# Shaping a helical minibinder against ribosomal protein S7

The binder covered a largely hydrophobic surface of 40S ribosomal protein S7, where a helical stretch lies beside a strand, with polar and charged side chains around the rim. Every structure and binding effect described here was predicted by computation, not measured.

Target sequence: MKFTLQEIDAGSKKAIVISVPVPQLRSYQKIQSRLVRELEKKFSGKHVVIVANRRILPKPSRKMRNKMKQKRPRSRTLMAVHDAILEDICFPGEIIGKRIRVKLDGSKLIKVHLDKNQQTNVEHKVDTFQHVYKKLTGKDVVFEFPENVL

Starting binder, 81 residues: LSEFKRRLKAFKEAVMKSGSISMLMDYIITLMINLVLFMTRARRLRAAGSPAYEEEIRELEEIIEELNEELNEAMEEFANQ

Predicted structure:
């Protein structure tokens, strides 16, 4: 299990992306507010993001039909890993919904709806989240905090 | 560097003796801050490309590996809390 680090240009700021082992993710999330605060004090002008290091298993091909009975877990599909990365990036923000827009040129934009409970804690970082997600997955995303009309 | 390792060992011993979850969190945060610092410096030295930095890069890579092992151990202890 290995802690790793990547620095990403996130527009006006740089992002430090810390990759942690999946079994340890919840423990890191318990200390994340303190850790991020201390690191951002040390590295002024940068945002810190923690993600778990996940493997993506390839879709089985016809040539692999003689494999044993074990199937690829759903948690290791491309879509599941990308969804999990998105949740990790925006922590402690909580995803309450996603919408996919297809632009006129055929490209896709993911609109992520975050719970307003954490808005003041994460809203200044959403631009960084967009850049980090694009770098890690190749997908375009924007973040919104929809109104609670009820 | 040897001074850093000595101080870190003393910190670890104090954490283990106290049994305090707060001190364990302080220790983990100290490990991670120093890992980020050392990894960042090693990257800068490699980008500079000078043979003059190869010994410092090697020393940094050794301490990074040692701190990663300490971090894994500390995180397992934290998970048991």

The binder's second helix lay across target F3, L5, L35, L39 and F43, while its third reached target F3 and the stretch from Q24 to I31. Below, target residues are labelled as such, and all others belong to the binder.

## Trial 1

L71→F + F78→R + A79→Y scored far below the starting design. Position 71 left target F3 for target Y28, and arginine lost the contacts F78 had made with target S27, K30 and I31. Y79 reached target K30, apparently a poor substitute for that aromatic packing.

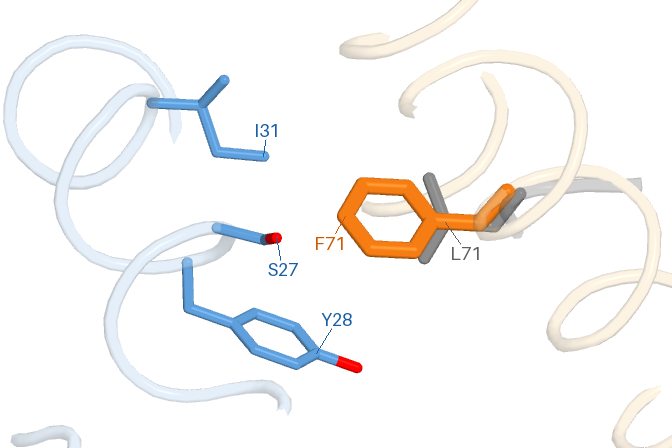
L71→F near target S27, Y28 and I31, with the old binder overlaid on the new pose (old side chain gray, new orange, target residues blue). Only one of the repeated predictions is pictured each time, with dashes for its possible hydrogen bonds; the text counts only contacts that most of the models share.

## Trial 2

I29→G + V36→H + M75→Q was predicted to bind far more weakly than the start, and could not be placed reliably. Glycine removed a side chain that had rested on target R34, L35 and E38, while histidine probably fitted poorly among V36's nonpolar neighbours.

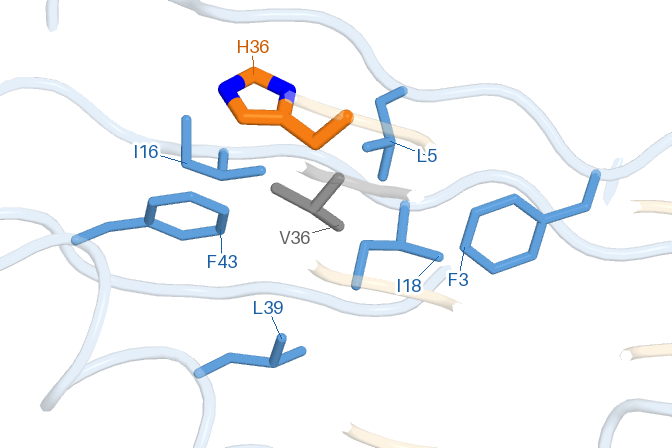
V36→H among target F3, L5, L39 and F43.

## Trial 3

With I28→E + M39→L + L71→M, the design scored below the start. L39 added target L5 to its contacts, but position 71 again traded target F3 for target Y28. That trade may have been costly, as may E28's charge near hydrophobic target I31.

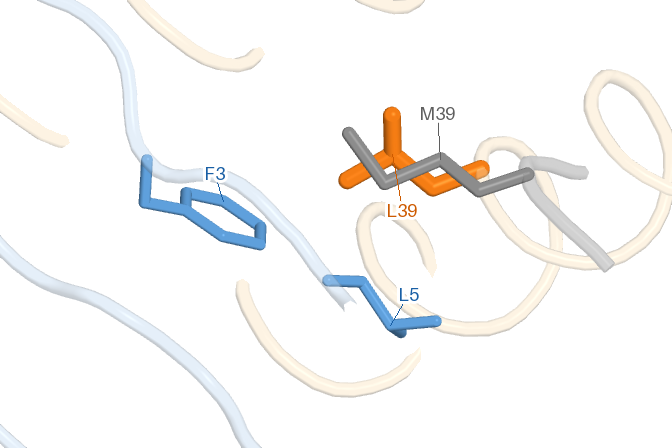
M39→L beside target F3 and L5.

## Trial 4

L35→R + N72→Q + M75→F scored far below the start. R35 hydrogen-bonded to target Y28 and F75 reached target I31, but the hydrogen bonds from positions 68 and 72 disappeared, along with L71's packing against target F3. The larger side chains may have unseated the third helix.

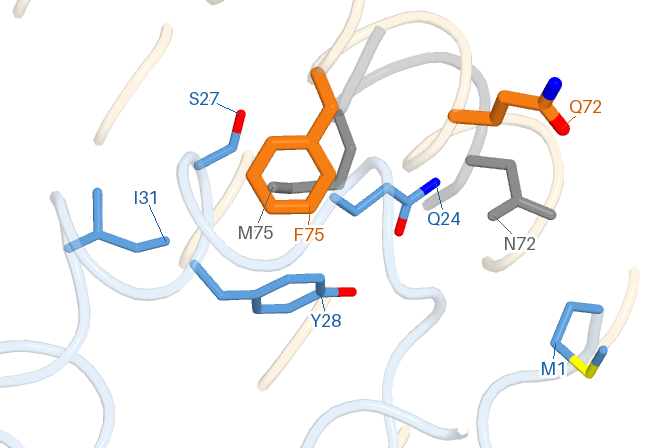
M75→F + N72→Q near target M1, Q24, Y28 and I31.

## Trial 5

For M25→F + D26→N + N72→D, predicted binding was far weaker than at the start. None of the new residues held a stable contact. Packing against target I31, a salt bridge to target R34 and hydrogen bonds to target M1 and Q24 vanished together, so no single loss could be blamed.

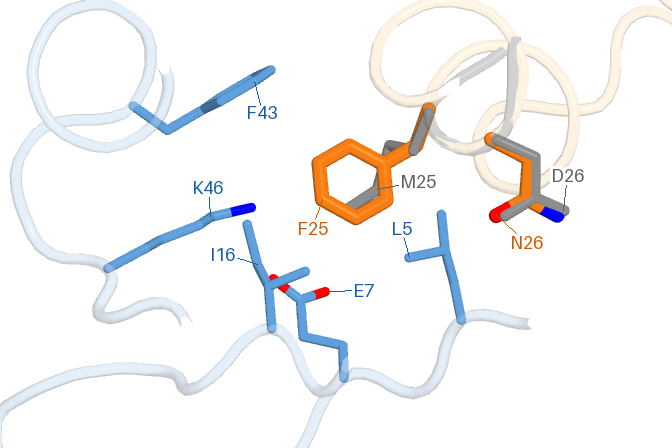
M25→F + D26→N with target L5, E7 and F43, the old binder overlaid on the new pose.

## Trial 6

I33→D + V36→M + E76→W scored below the start. The binder sat differently, with W76 against target Q24, S27 and Y28, and neither position 33 nor 36 still covering target L39. Aspartate, which is costly to bury, probably suited this patch less than isoleucine.

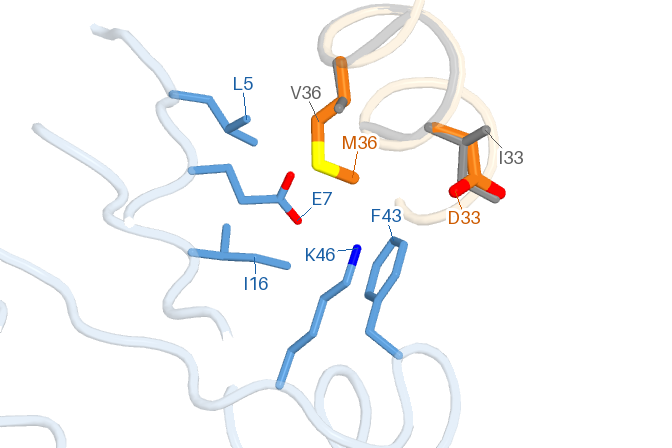
V36→M + I33→D near target L5, I16 and F43, the old binder overlaid on the new pose.

## Trial 7

L35→V + N68→L + M75→G was predicted to bind more weakly than the start. L68 touched target F3, but its side chain could not hydrogen-bond to the backbone as asparagine had. Glycine gave up most of the packing around target Q24 and Y28, and may have loosened its own helix.

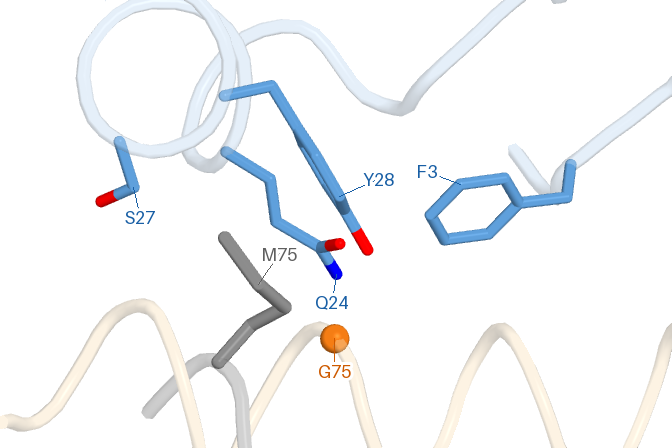
M75→G facing target Q24, S27 and Y28.

## Trial 8

N68→R + N72→H + M75→V scored above the start, and all three replacements were carried forward. R68 kept the hydrogen bond to target F3's backbone and lay against target K2 despite their like charges. H72 lost the bond to target M1 but bonded to target Q24, as E76 now did too. Compact V75 still covered target Q24 and Y28, perhaps letting the helix settle more favorably.

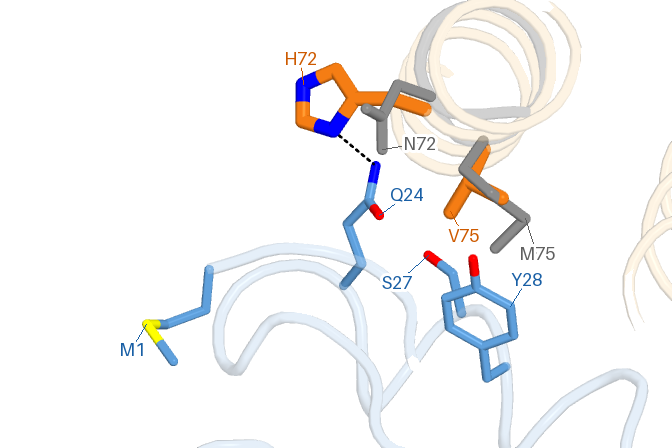
M75→V + N72→H near target M1, Q24, S27 and Y28.

## Trial 9

Against this new reference, L35→I + E76→M + A79→V was predicted to bind far more weakly. Isoleucine only grazed target F3, where leucine had packed, and methionine gave up E76's hydrogen bond to target Q24. V79's contact with target S27 apparently did not compensate.

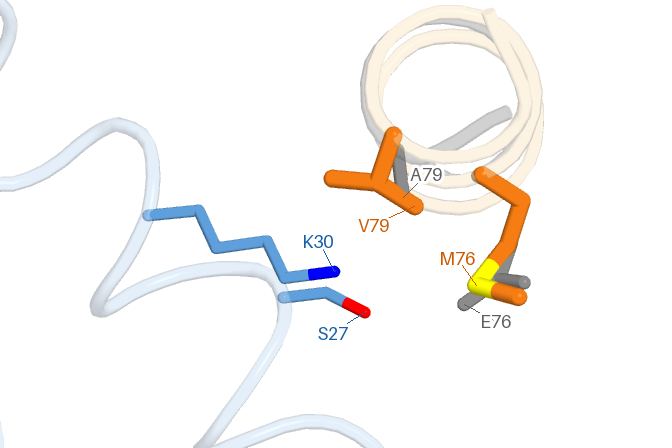
A79→V + E76→M near target S27 and K30, the old binder overlaid on the new pose.

## Trial 10

M25→E + M32→V + L35→F scored above the trial 8 design and became the best design so far. E25 stayed against target I31 and added a salt bridge to target R34. V32 kept target F3 and L35 while exchanging target I18 and Y28 for target L39. F35 extended leucine's reach from target F3 to target T4 and L5. A smaller central residue and a broad ring along the strand may have complemented each other, though neither was tested alone.

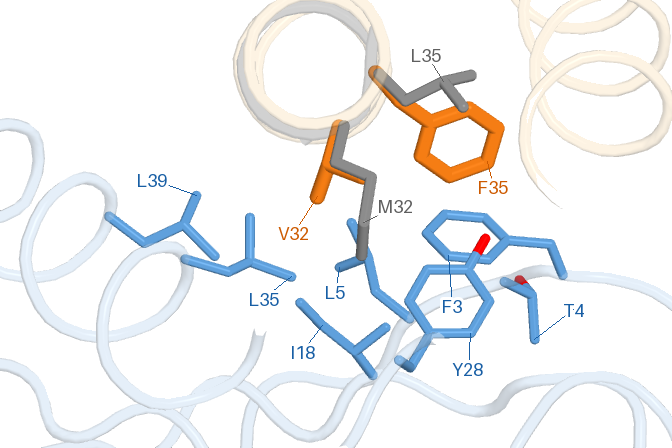
M32→V + L35→F among target F3, T4, L5, L35 and L39.

## Trial 11

L37→Y + R68→K + L71→F scored far below the trial 10 design. Y37 still met target F43, but lysine lost arginine's hold on target K2 and F3. F71 touched target F3 and Y28, while V32, F35 and V36 each lost a strand contact, suggesting that the added bulk disturbed neighbouring packing.

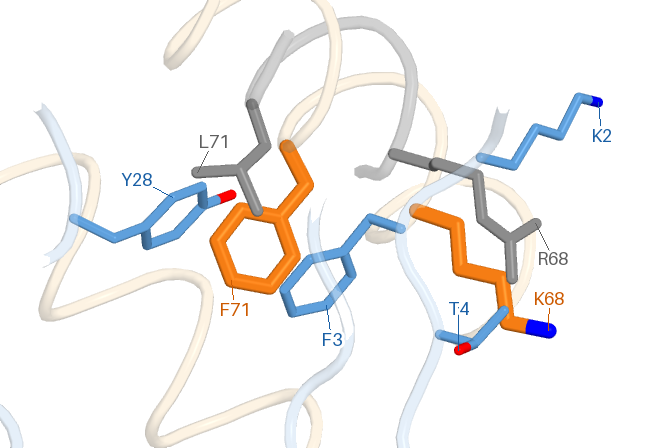
L71→F + R68→K near target K2, F3, T4 and Y28.

## Trial 12

Predicted binding was weaker with E25→P + V32→A + E76→N than for the best design so far. N76 preserved the hydrogen bond to target Q24, but proline lost the salt bridge to target R34. Alanine retained only target L35 and seemed too short to reach target F3 and L39.

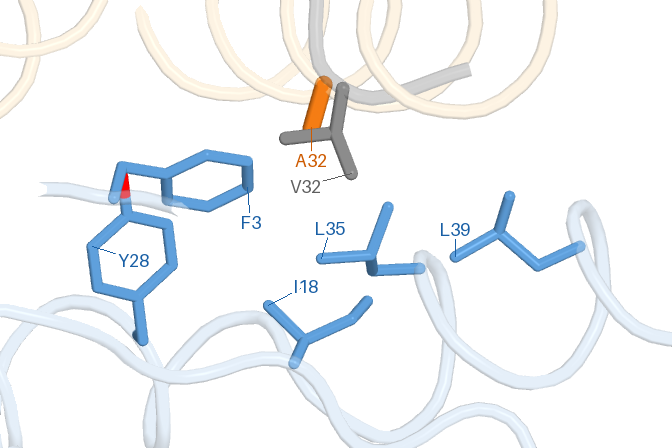
V32→A among target F3, L35 and L39.

## Trial 13

V32→W + V36→F + A79→K scored far below the best design so far. The binder shifted, taking position 36 from target L5, L39 and F43 to target I31, R34, L35 and E38. The aromatic side chains were probably too large for the spaces valine had filled, and K79 found no lasting partner.

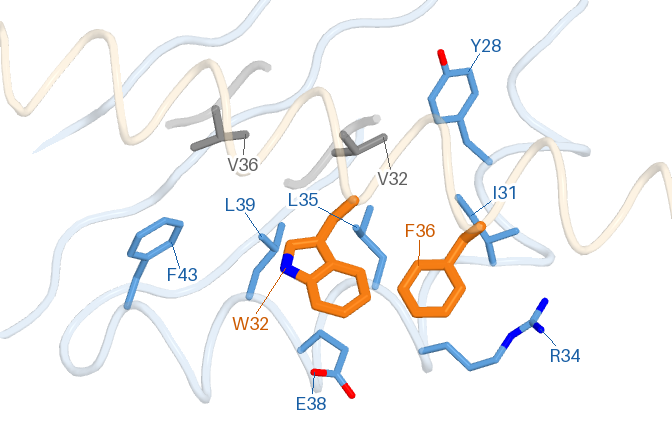
V32→W + V36→F near target I31, R34, L35, E38 and L39.

## Trial 14

V32→K + F35→G + R68→Q was predicted to bind far more weakly than the best design so far. Its placement was too uncertain to assign contacts. Plausibly, lysine brought charge into the hydrophobic centre while glycine uncovered target F3, T4 and L5.

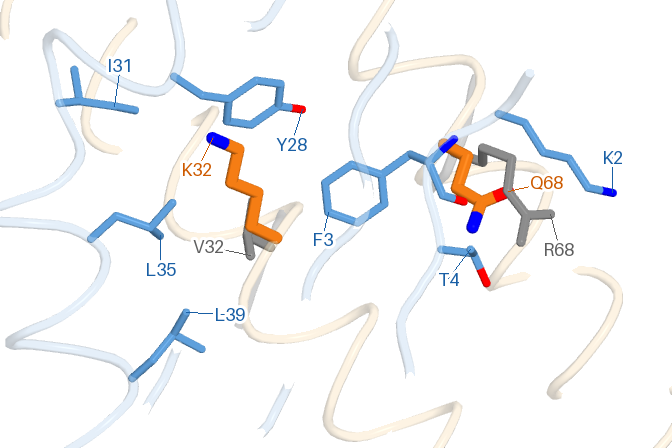
V32→K + R68→Q near target K2, F3, L35 and L39, the variant overlaid on the earlier design's pose.

## Trial 15

I28→M + I33→V + F78→Y scored about level with the best design so far and was not kept. Each new residue retained its predecessor's partners, including target S27, K30 and I31 for Y78. These positions appeared to tolerate similar chemistry.

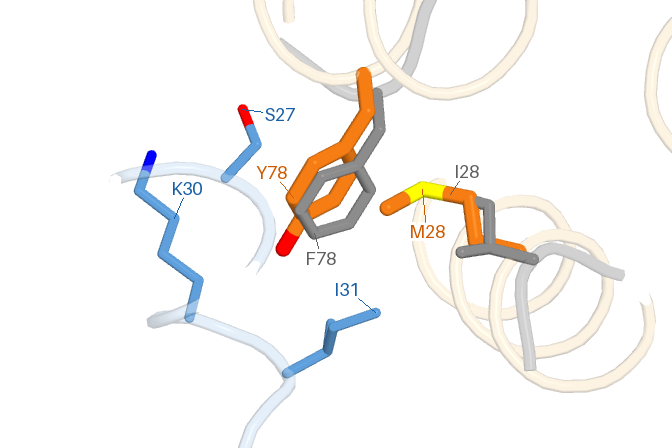
F78→Y + I28→M beside target S27, K30 and I31.

## Trial 16

L37→F + E65→D + E76→Q left predicted binding essentially unchanged, so the best design so far stood. F37 only brushed target F43, D65 lost a marginal contact with target K2, and Q76 lacked the hydrogen bond to target Q24. These contacts seemed dispensable here.

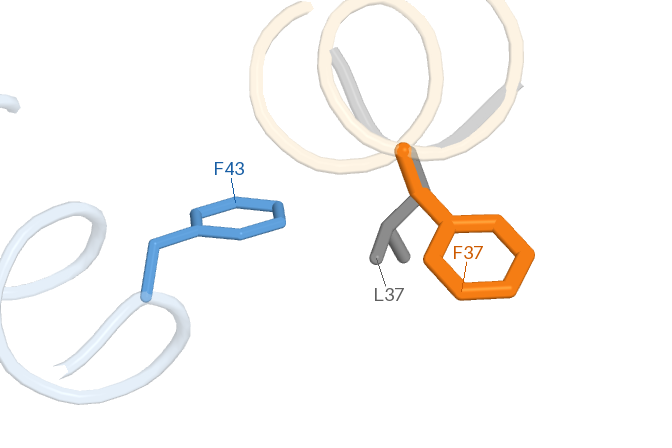
L37→F beside target F43.

## Trial 17

E25→K + L37→F + E76→S scored roughly the same as the best design so far and was not adopted. S76 still bonded to target Q24, and F37 again only grazed target F43. K25 lost the salt bridge to target R34 but stayed against target I31, suggesting that this bridge was not essential.

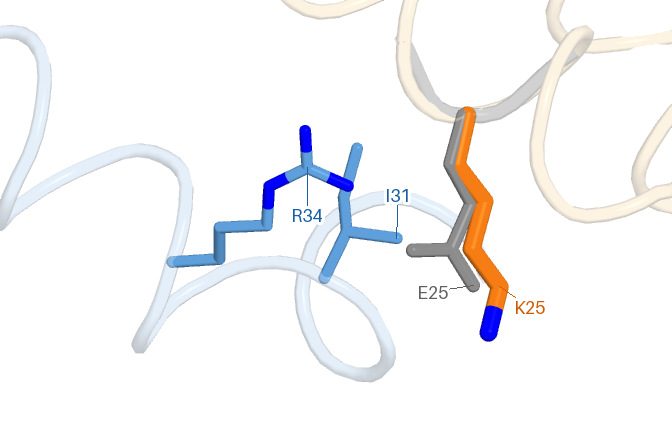
E25→K near target I31 and R34.

## The resulting design

The overall best came from trial 10 and carried M25→E + M32→V + L35→F + N68→R + N72→H + M75→V. It was predicted to bind far more tightly than the start, with a confidently modelled interface.

Final binder: LSEFKRRLKAFKEAVMKSGSISMLEDYIITLVINFVLFMTRARRLRAAGSPAYEEEIRELEEIIEELREELHEAVEEFANQ

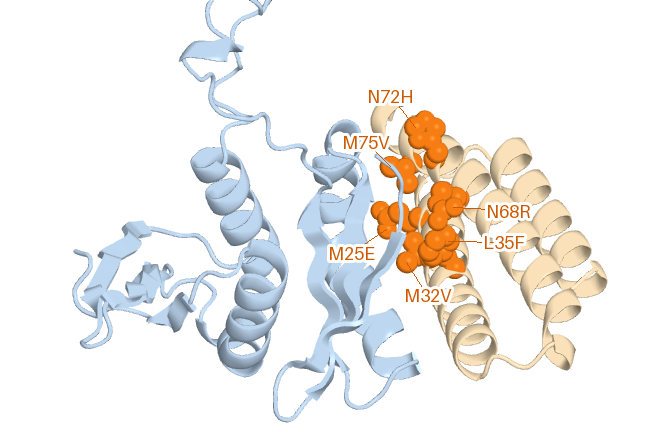
The final complex, with the target pale blue, the binder pale orange and side chains that differ from the start as orange spheres.

## What this target wants

Because replacements came in groups, preferences at single positions remain inferences. The predictions favored compact hydrophobic residues at the centre: valines at 32 and 36, flanked by aliphatic residues at 29 and 33. Along the strand around target F3, they favored phenylalanine at 35, leucine at 71 and a hydrogen-bonding side chain such as arginine at 68. Along the target's helical stretch, they favored histidine at 72, valine at 75, an aromatic ring at 78 and D26 paired with target R34.

Positions 25, 28, 37 and 76 allowed some variation. The predictions disfavored designs with large rings at 32, 36 or 71, charge at 32 or 33, or glycine in place of a packing side chain.